The target was a bacterial inosine/xanthosine triphosphatase.

Target sequence: MHQVVCATTNPAKIQAILQAFHEIFGEGSCHIASVAVESGVPEQPFGSEETRAGARNRVANARRLLPEADFWVAIEAGIDGDSTFSWVVIENASQRGEARFGYFAVACGDSGKSA

Starting antibody Fv, with heavy (HC) and light (LC) chains each numbered sequentially: VH: QVQLQESGPGLVAPSQSLSITCTVSGFSLTRYVVNWVRQPPGKGLEWLGMILSDGSADYNSALKSRLSISKDNSKSQVFLKMNSLHTDDTARYYCARLYLLKLDYWGQGTTVTVSS VL: DIVLTQSPASLSASVGETVTITCRASGNIHNLLAWYQQKQGKSPQLLVYYASKLADGVPSRFSGSGSGTQYSLKINSLQPDDFGSYYCQHLYIAPYTFGGGTKLEIK

Co-folded model of the target and the binder:
């Protein structure tokens, strides 16, 4: 059983993280917890680097509060011109993974696919 | 076996300072955050603060100017200091372990009486 | 700071009855709420976390529910050992404040 901390309380982001971990490790393999933490950047970050910094900061703050977890994950959405995008930061005890993905408007309510 | 145990002075005079030590065993202070909570006689629980893994702390907003929380990871000890005591600070003081946003283990508490 | 308002402040009930204690938050706490039981002269003990999940060893006659700003603890088939005080606590944004408590007395 993996303990996964989502560095957000946004339901759509939590569900995306849950789905991604289930695809990787299988259903029932992960316990998901969410935490409210600061990003250290504006609510709508401008550009890729500010958005990545926000996601990294959320993970760092979640680790300071809940260092007992196996994974810490953040999704930070940002704006670059007319486009929206997201950075995903995942850490375990010794490694960090990061990915950026674009976002196109979809007809349904929930946005974004996990990497 | 997870345990937390508080040790404090018992009786303290008003205007003096309070120092309480929480000694933990069965877990590492580098892997878990510890919270402080107090309970005045016949009253409810009041959250005082917590010490984060990096040694920074968060405090009760109303008490922040008088509180200091610190730790020594190698001794498995967390420290609570409160300055400028008055009789309203009479309470049972607890430390408790934060585990994935819940206080799962509590010490037995230590009673501090502030009286002249 | 988020303020938690517990109701009722005190409650009397008979063995075998079902009781419900409520906790209202001054802002959305996103189900980051715990319930604790404190028996006379003892330390608090965790009952429920994440609004609805039972801590290990807690009897299934206890249940937590709610979302947003409204949360409840329900005790079915009240036992003599259940009397004492009950507290909610949010763990959303520090300070992690407690509700004012509910004292449950046996009739």

All structures and binding effects described here are model predictions, not experimental findings.

Under the first pair of substitutions, HC S53D + HC L100H, the predicted interface became far weaker. HC S53 had hydrogen-bonded to the backbone of target R64 and rested against target P67, while HC L100 had lain against target Q3 and E68, its backbone bonding to the latter. The variant could not be placed reliably on the target. A charge beside the target's backbone or the loss of leucine's nonpolar surface could each have been responsible, and the starting design remained the current lead.

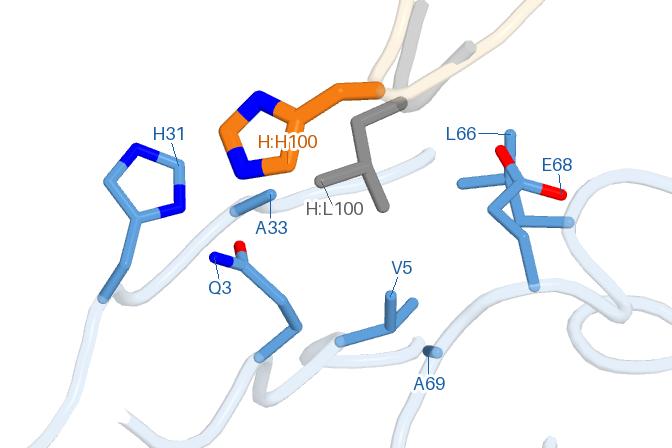
HC L100H is overlaid on the earlier pose near target Q3, L66 and E68, with the old side chain gray, the new one orange and target residues blue. In every panel, a dashed line is a polar contact in that particular model; the text counts only contacts that most of the models share.

As for HC Y99R + LC K53E, predicted binding improved. The tyrosine in CDR-H3 had leaned on target E68, whereas the arginine only grazed target Q3 and E68, and HC L98 lost its contact with target L66. LC position 53 made no lasting contact as either residue. The contacts therefore did not explain the gain, although a positive charge near target E68 may have helped. Both substitutions were carried forward in the current lead.

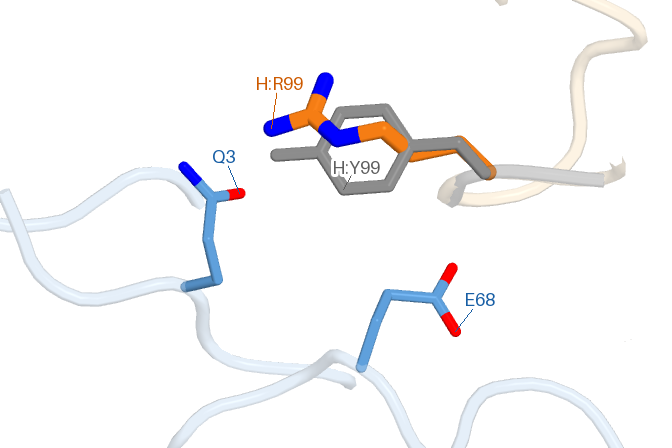
HC Y99R is shown with target Q3 and E68.

The HC D104S variant was dropped, as it was predicted to bind far worse. Neither side chain engaged the target, but nearby HC R99 settled against target E68 while HC L100 lost its packing there. An aspartate at the base of CDR-H3 often helps shape the loop, so the damage was plausibly indirect.

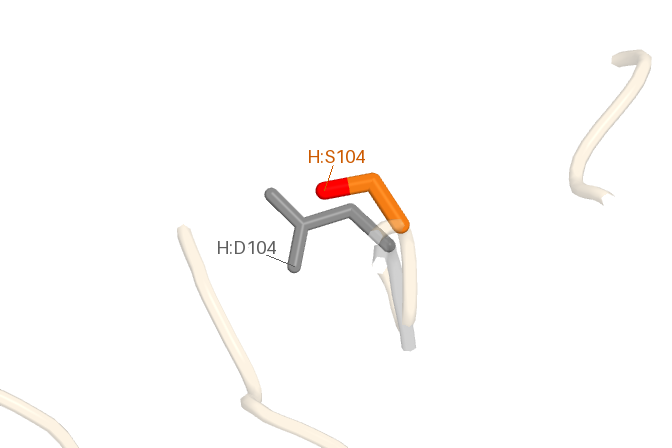
HC D104S is shown with no target residue near enough to draw.

LC H30D seemed to help binding in the model. The histidine in CDR-L1 had simply rested against target T9; the aspartate kept that contact and added a hydrogen bond, and LC I93 picked up target V37. A carboxylate is a good acceptor for an exposed threonine, which probably accounted for some of the gain. The substitution joined the current lead.

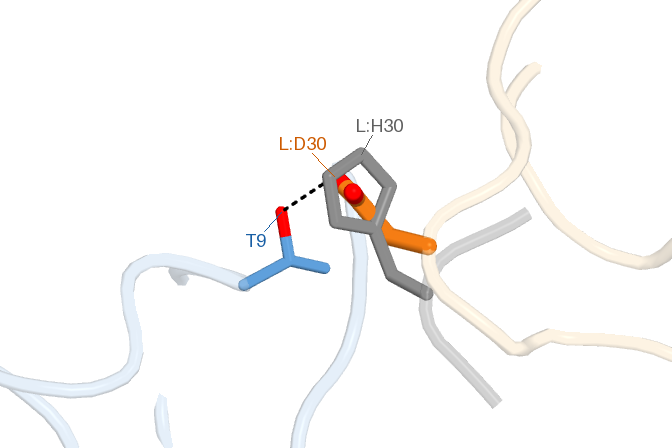
LC H30D is shown beside target T9.

With HC L52Y + HC S56P in place, computed binding was weaker than for the current lead. The tyrosine lay against target R64 and L65 as the leucine had, and the proline, like the serine, only brushed target R64. These contacts offered no explanation, though a bulkier ring or a stiffer backbone might have strained CDR-H2.

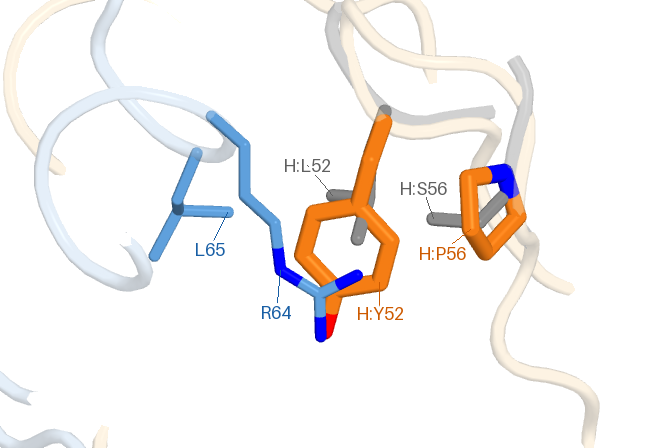
HC L52Y + HC S56P is shown with target R64 and L65.

With HC R31Y + HC S53L, the antibody was expected to bind much less tightly. HC R31 had hydrogen-bonded to the backbone of target E68, and HC S53 to that of target R64 while fitting against R64 and P67. No dependable pose emerged for the variant. Main-chain hydrogen bonds require close approach, which either new side chain might have obstructed. Both replacements of HC S53 had now fared badly, but neither was tested alone.

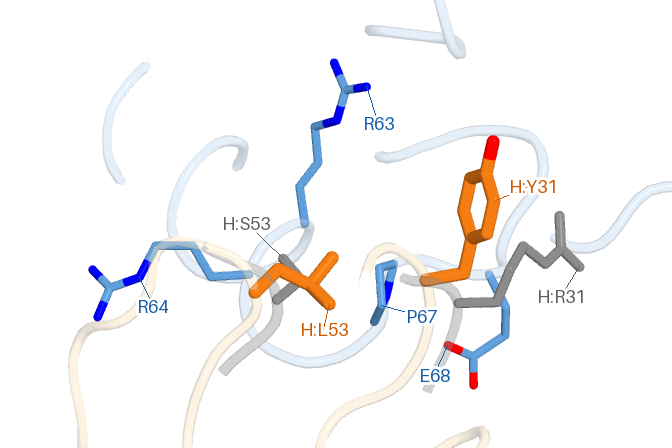
HC R31Y + HC S53L is shown with target R63, R64, P67 and E68.

Under HC L101I, the modelled interface weakened. The isoleucine touched target V35 and L66 just as the leucine had, and HC L98 even regained target L66, so no lost contact accounted for the result. Moving the branch point closer to the backbone may have given a poorer fit between the target's strand and helix.

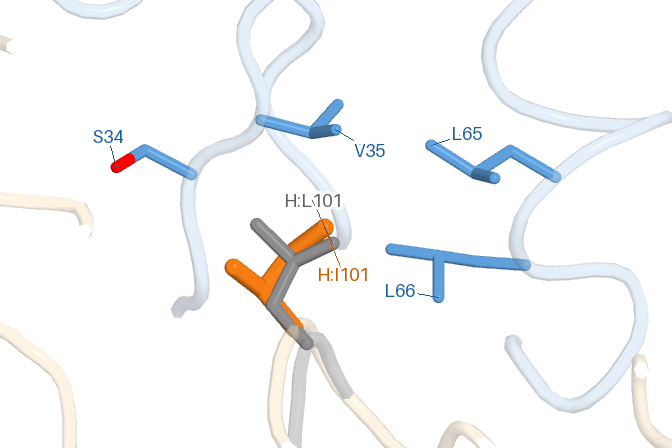
HC L101I is shown among target S34, V35, L65 and L66.

In the case of HC V33I, predicted binding suffered badly. The valine in CDR-H1 had sat against target L65, and the isoleucine reached target P67 as well. However, HC M50 and HC L52 both came away from target L65, and HC S53 lost its main-chain hydrogen bond with target R64. One extra carbon apparently wedged open a cluster that was already full.

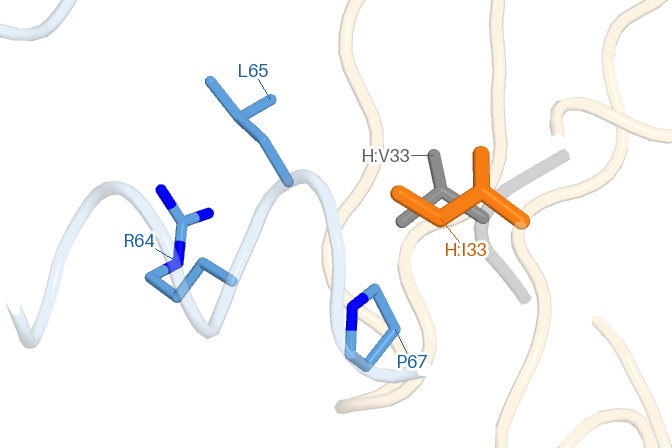
HC V33I is shown with target R64, L65 and P67.

The HC L52W + LC D30L variant was set aside, with far worse predicted binding. The antibody shifted on the target. Where HC L52 had met target R64 and L65, the tryptophan met V35, L65 and L66, and LC position 30 traded its hydrogen bond to target T9 for contact with target I14. New contacts formed elsewhere, but HC V33 and HC M50 left target L65, and HC R31 lost its main-chain bond with target E68. The large indole may have forced the shift, though losing the aspartate could also have contributed.

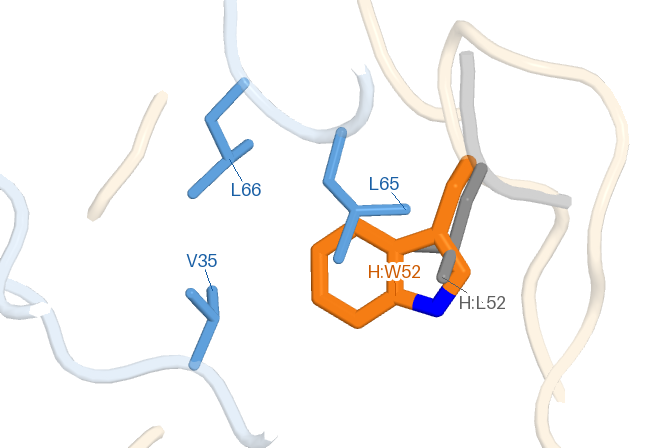
HC L52W is shown with target V35, L65 and L66, with the earlier binder overlaid on the variant's pose.

LC E53K + LC Y96W seemed not to matter for predicted binding, and the current lead was retained. The restored lysine, like the glutamate, had no stable contact, and the tryptophan took over the tyrosine's place against target L65. Target L66 gained HC L98 as a partner and lost HC L101. Unless the two substitutions cancelled out, the charge at LC position 53 counted for little.

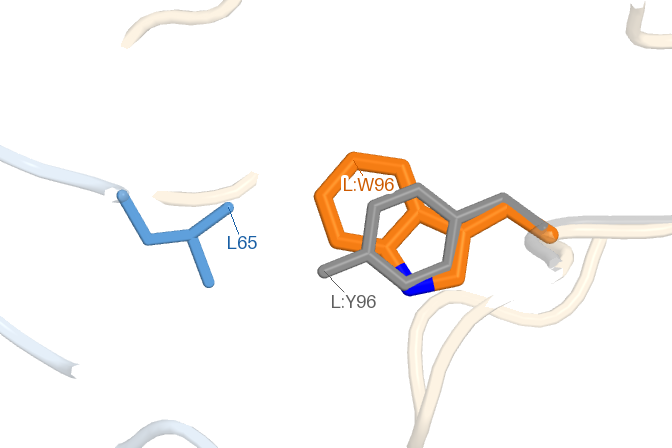
LC Y96W is shown beside target L65.

With HC L101T in place, modelled binding was far weaker than for the current lead. The leucine had bridged target V35 and L66, but the threonine reached only V35. Branched like isoleucine, yet shorter and polar, it was probably a poor match for this hydrophobic patch in both shape and chemistry.

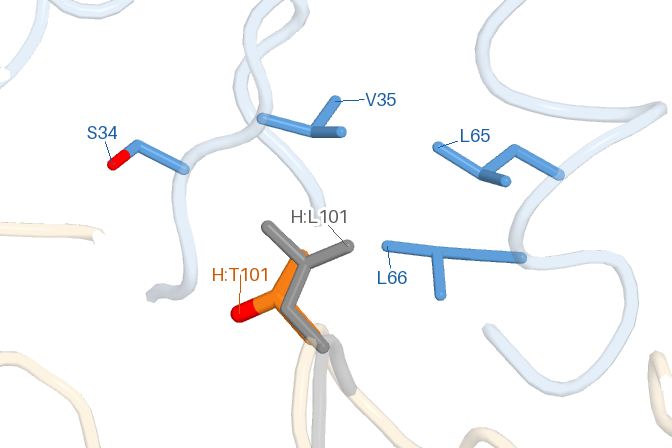
HC L101T is shown among target S34, V35, L65 and L66.

With HC R99Y + LC D30N, the antibody was expected to bind far less tightly. The tyrosine again lay against target E68, which the arginine had only skimmed, and the asparagine kept both the packing and the hydrogen bond at target T9. Elsewhere, LC Y50 lost its bond to the backbone of target S34, and LC I93 left target V37. Since the local contacts survived, the charges themselves may have mattered, though their effects could not be separated.

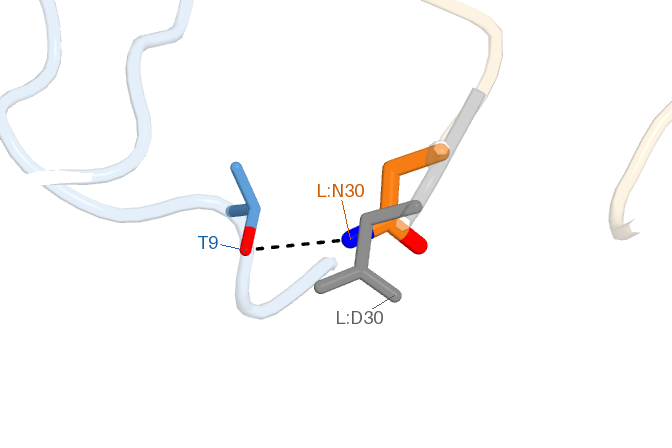
LC D30N is shown beside target T9.

Under HC L101W, the predicted interface became much weaker. The leucine had fitted against target V35 and L66, whereas the tryptophan variant had no convincing placement. The indole was presumably too large for the space. Together with the isoleucine and threonine results, this suggested a site selective for size and shape as well as hydrophobicity.

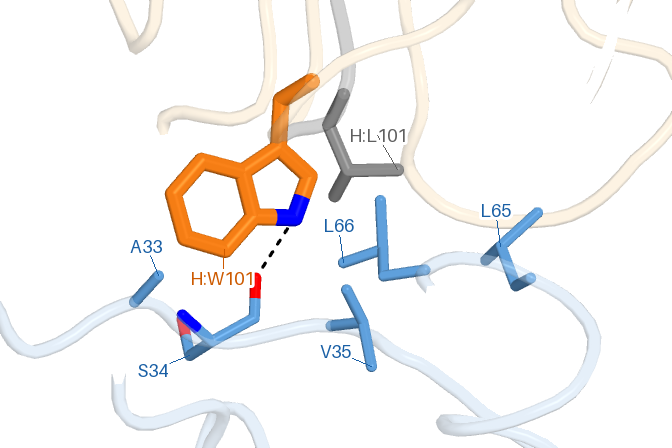
HC L101W is shown with target A33, S34, V35, L65 and L66.

As for LC Y50F + LC Y96D, computed binding suffered greatly. LC Y50 had covered target A33 and hydrogen-bonded to the backbone of target S34, while LC Y96 had lain against target L65. The variant's pose was too uncertain to read. Phenylalanine lacks the hydroxyl that probably made that bond, and aspartate would put a charge beside a hydrophobic residue, so either could have done harm.

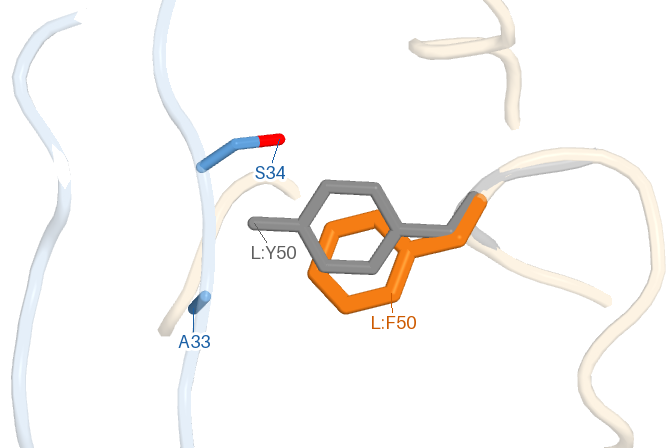
LC Y50F is overlaid on the earlier pose beside target A33 and S34.

The LC Y96F variant brought no real gain or loss in predicted binding and was not carried forward. Phenylalanine met target L65 as tyrosine had, so the hydroxyl appeared dispensable. With tryptophan also tolerated in a paired variant, an aromatic face seemed sufficient here.

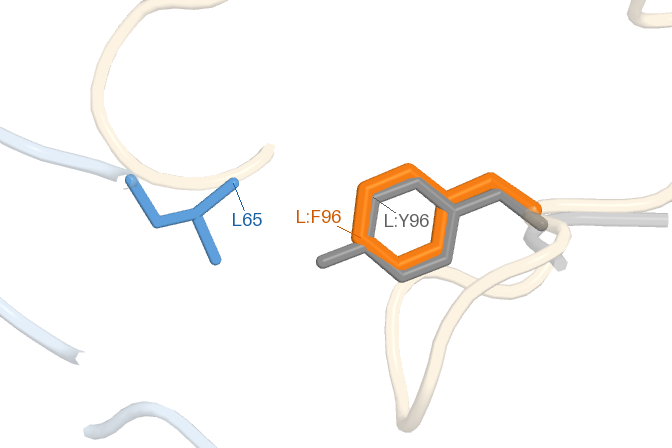
LC Y96F is shown beside target L65.

The best design overall carried HC Y99R + LC H30D + LC K53E. It was predicted to bind far better than the starting antibody, with a confidently modelled interface.

Final sequence: VH: QVQLQESGPGLVAPSQSLSITCTVSGFSLTRYVVNWVRQPPGKGLEWLGMILSDGSADYNSALKSRLSISKDNSKSQVFLKMNSLHTDDTARYYCARLRLLKLDYWGQGTTVTVSS VL: DIVLTQSPASLSASVGETVTITCRASGNIDNLLAWYQQKQGKSPQLLVYYASELADGVPSRFSGSGSGTQYSLKINSLQPDDFGSYYCQHLYIAPYTFGGGTKLEIK

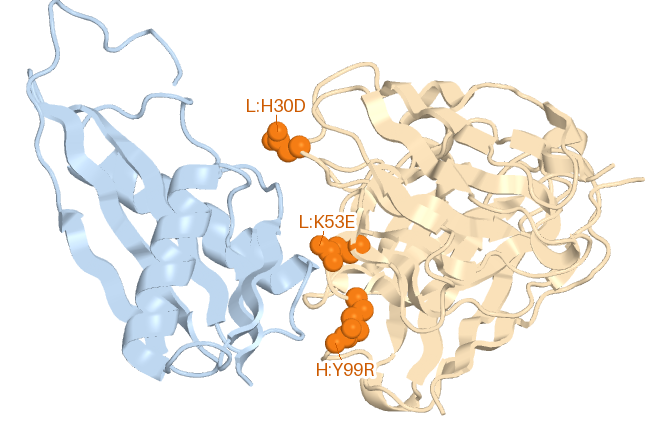
The whole final complex is shown with the target pale blue, the binder pale orange and the side chains that differ from the start as orange spheres.

Taken together, the predictions favored a closely fitted hydrophobic center. HC V33, M50, L52 and L98 gathered around target L65 along with an aromatic ring at LC position 96, while HC L101 bridged target V35 and L66. Valine was preferred to isoleucine at HC position 33, and leucine to every alternative tried at HC position 101.

Around that center they favored polar anchors: HC S53 against the backbone of target R64, HC D54 in a salt bridge with its side chain, the backbones of HC R31 and L100 bonded to target E68, LC Y50 at the backbone of target S34, and an aspartate at LC position 30 for target T9. They also favored keeping HC D104 despite its lack of direct contact and, less certainly, an arginine at HC position 99 near target E68. They disfavored extra heavy-chain bulk around target L65 and L66 and a short polar residue at HC position 101. On the evidence of paired substitutions only, they also argued against enlarging HC S53, removing the hydroxyl of LC Y50 or placing a charge against target L65.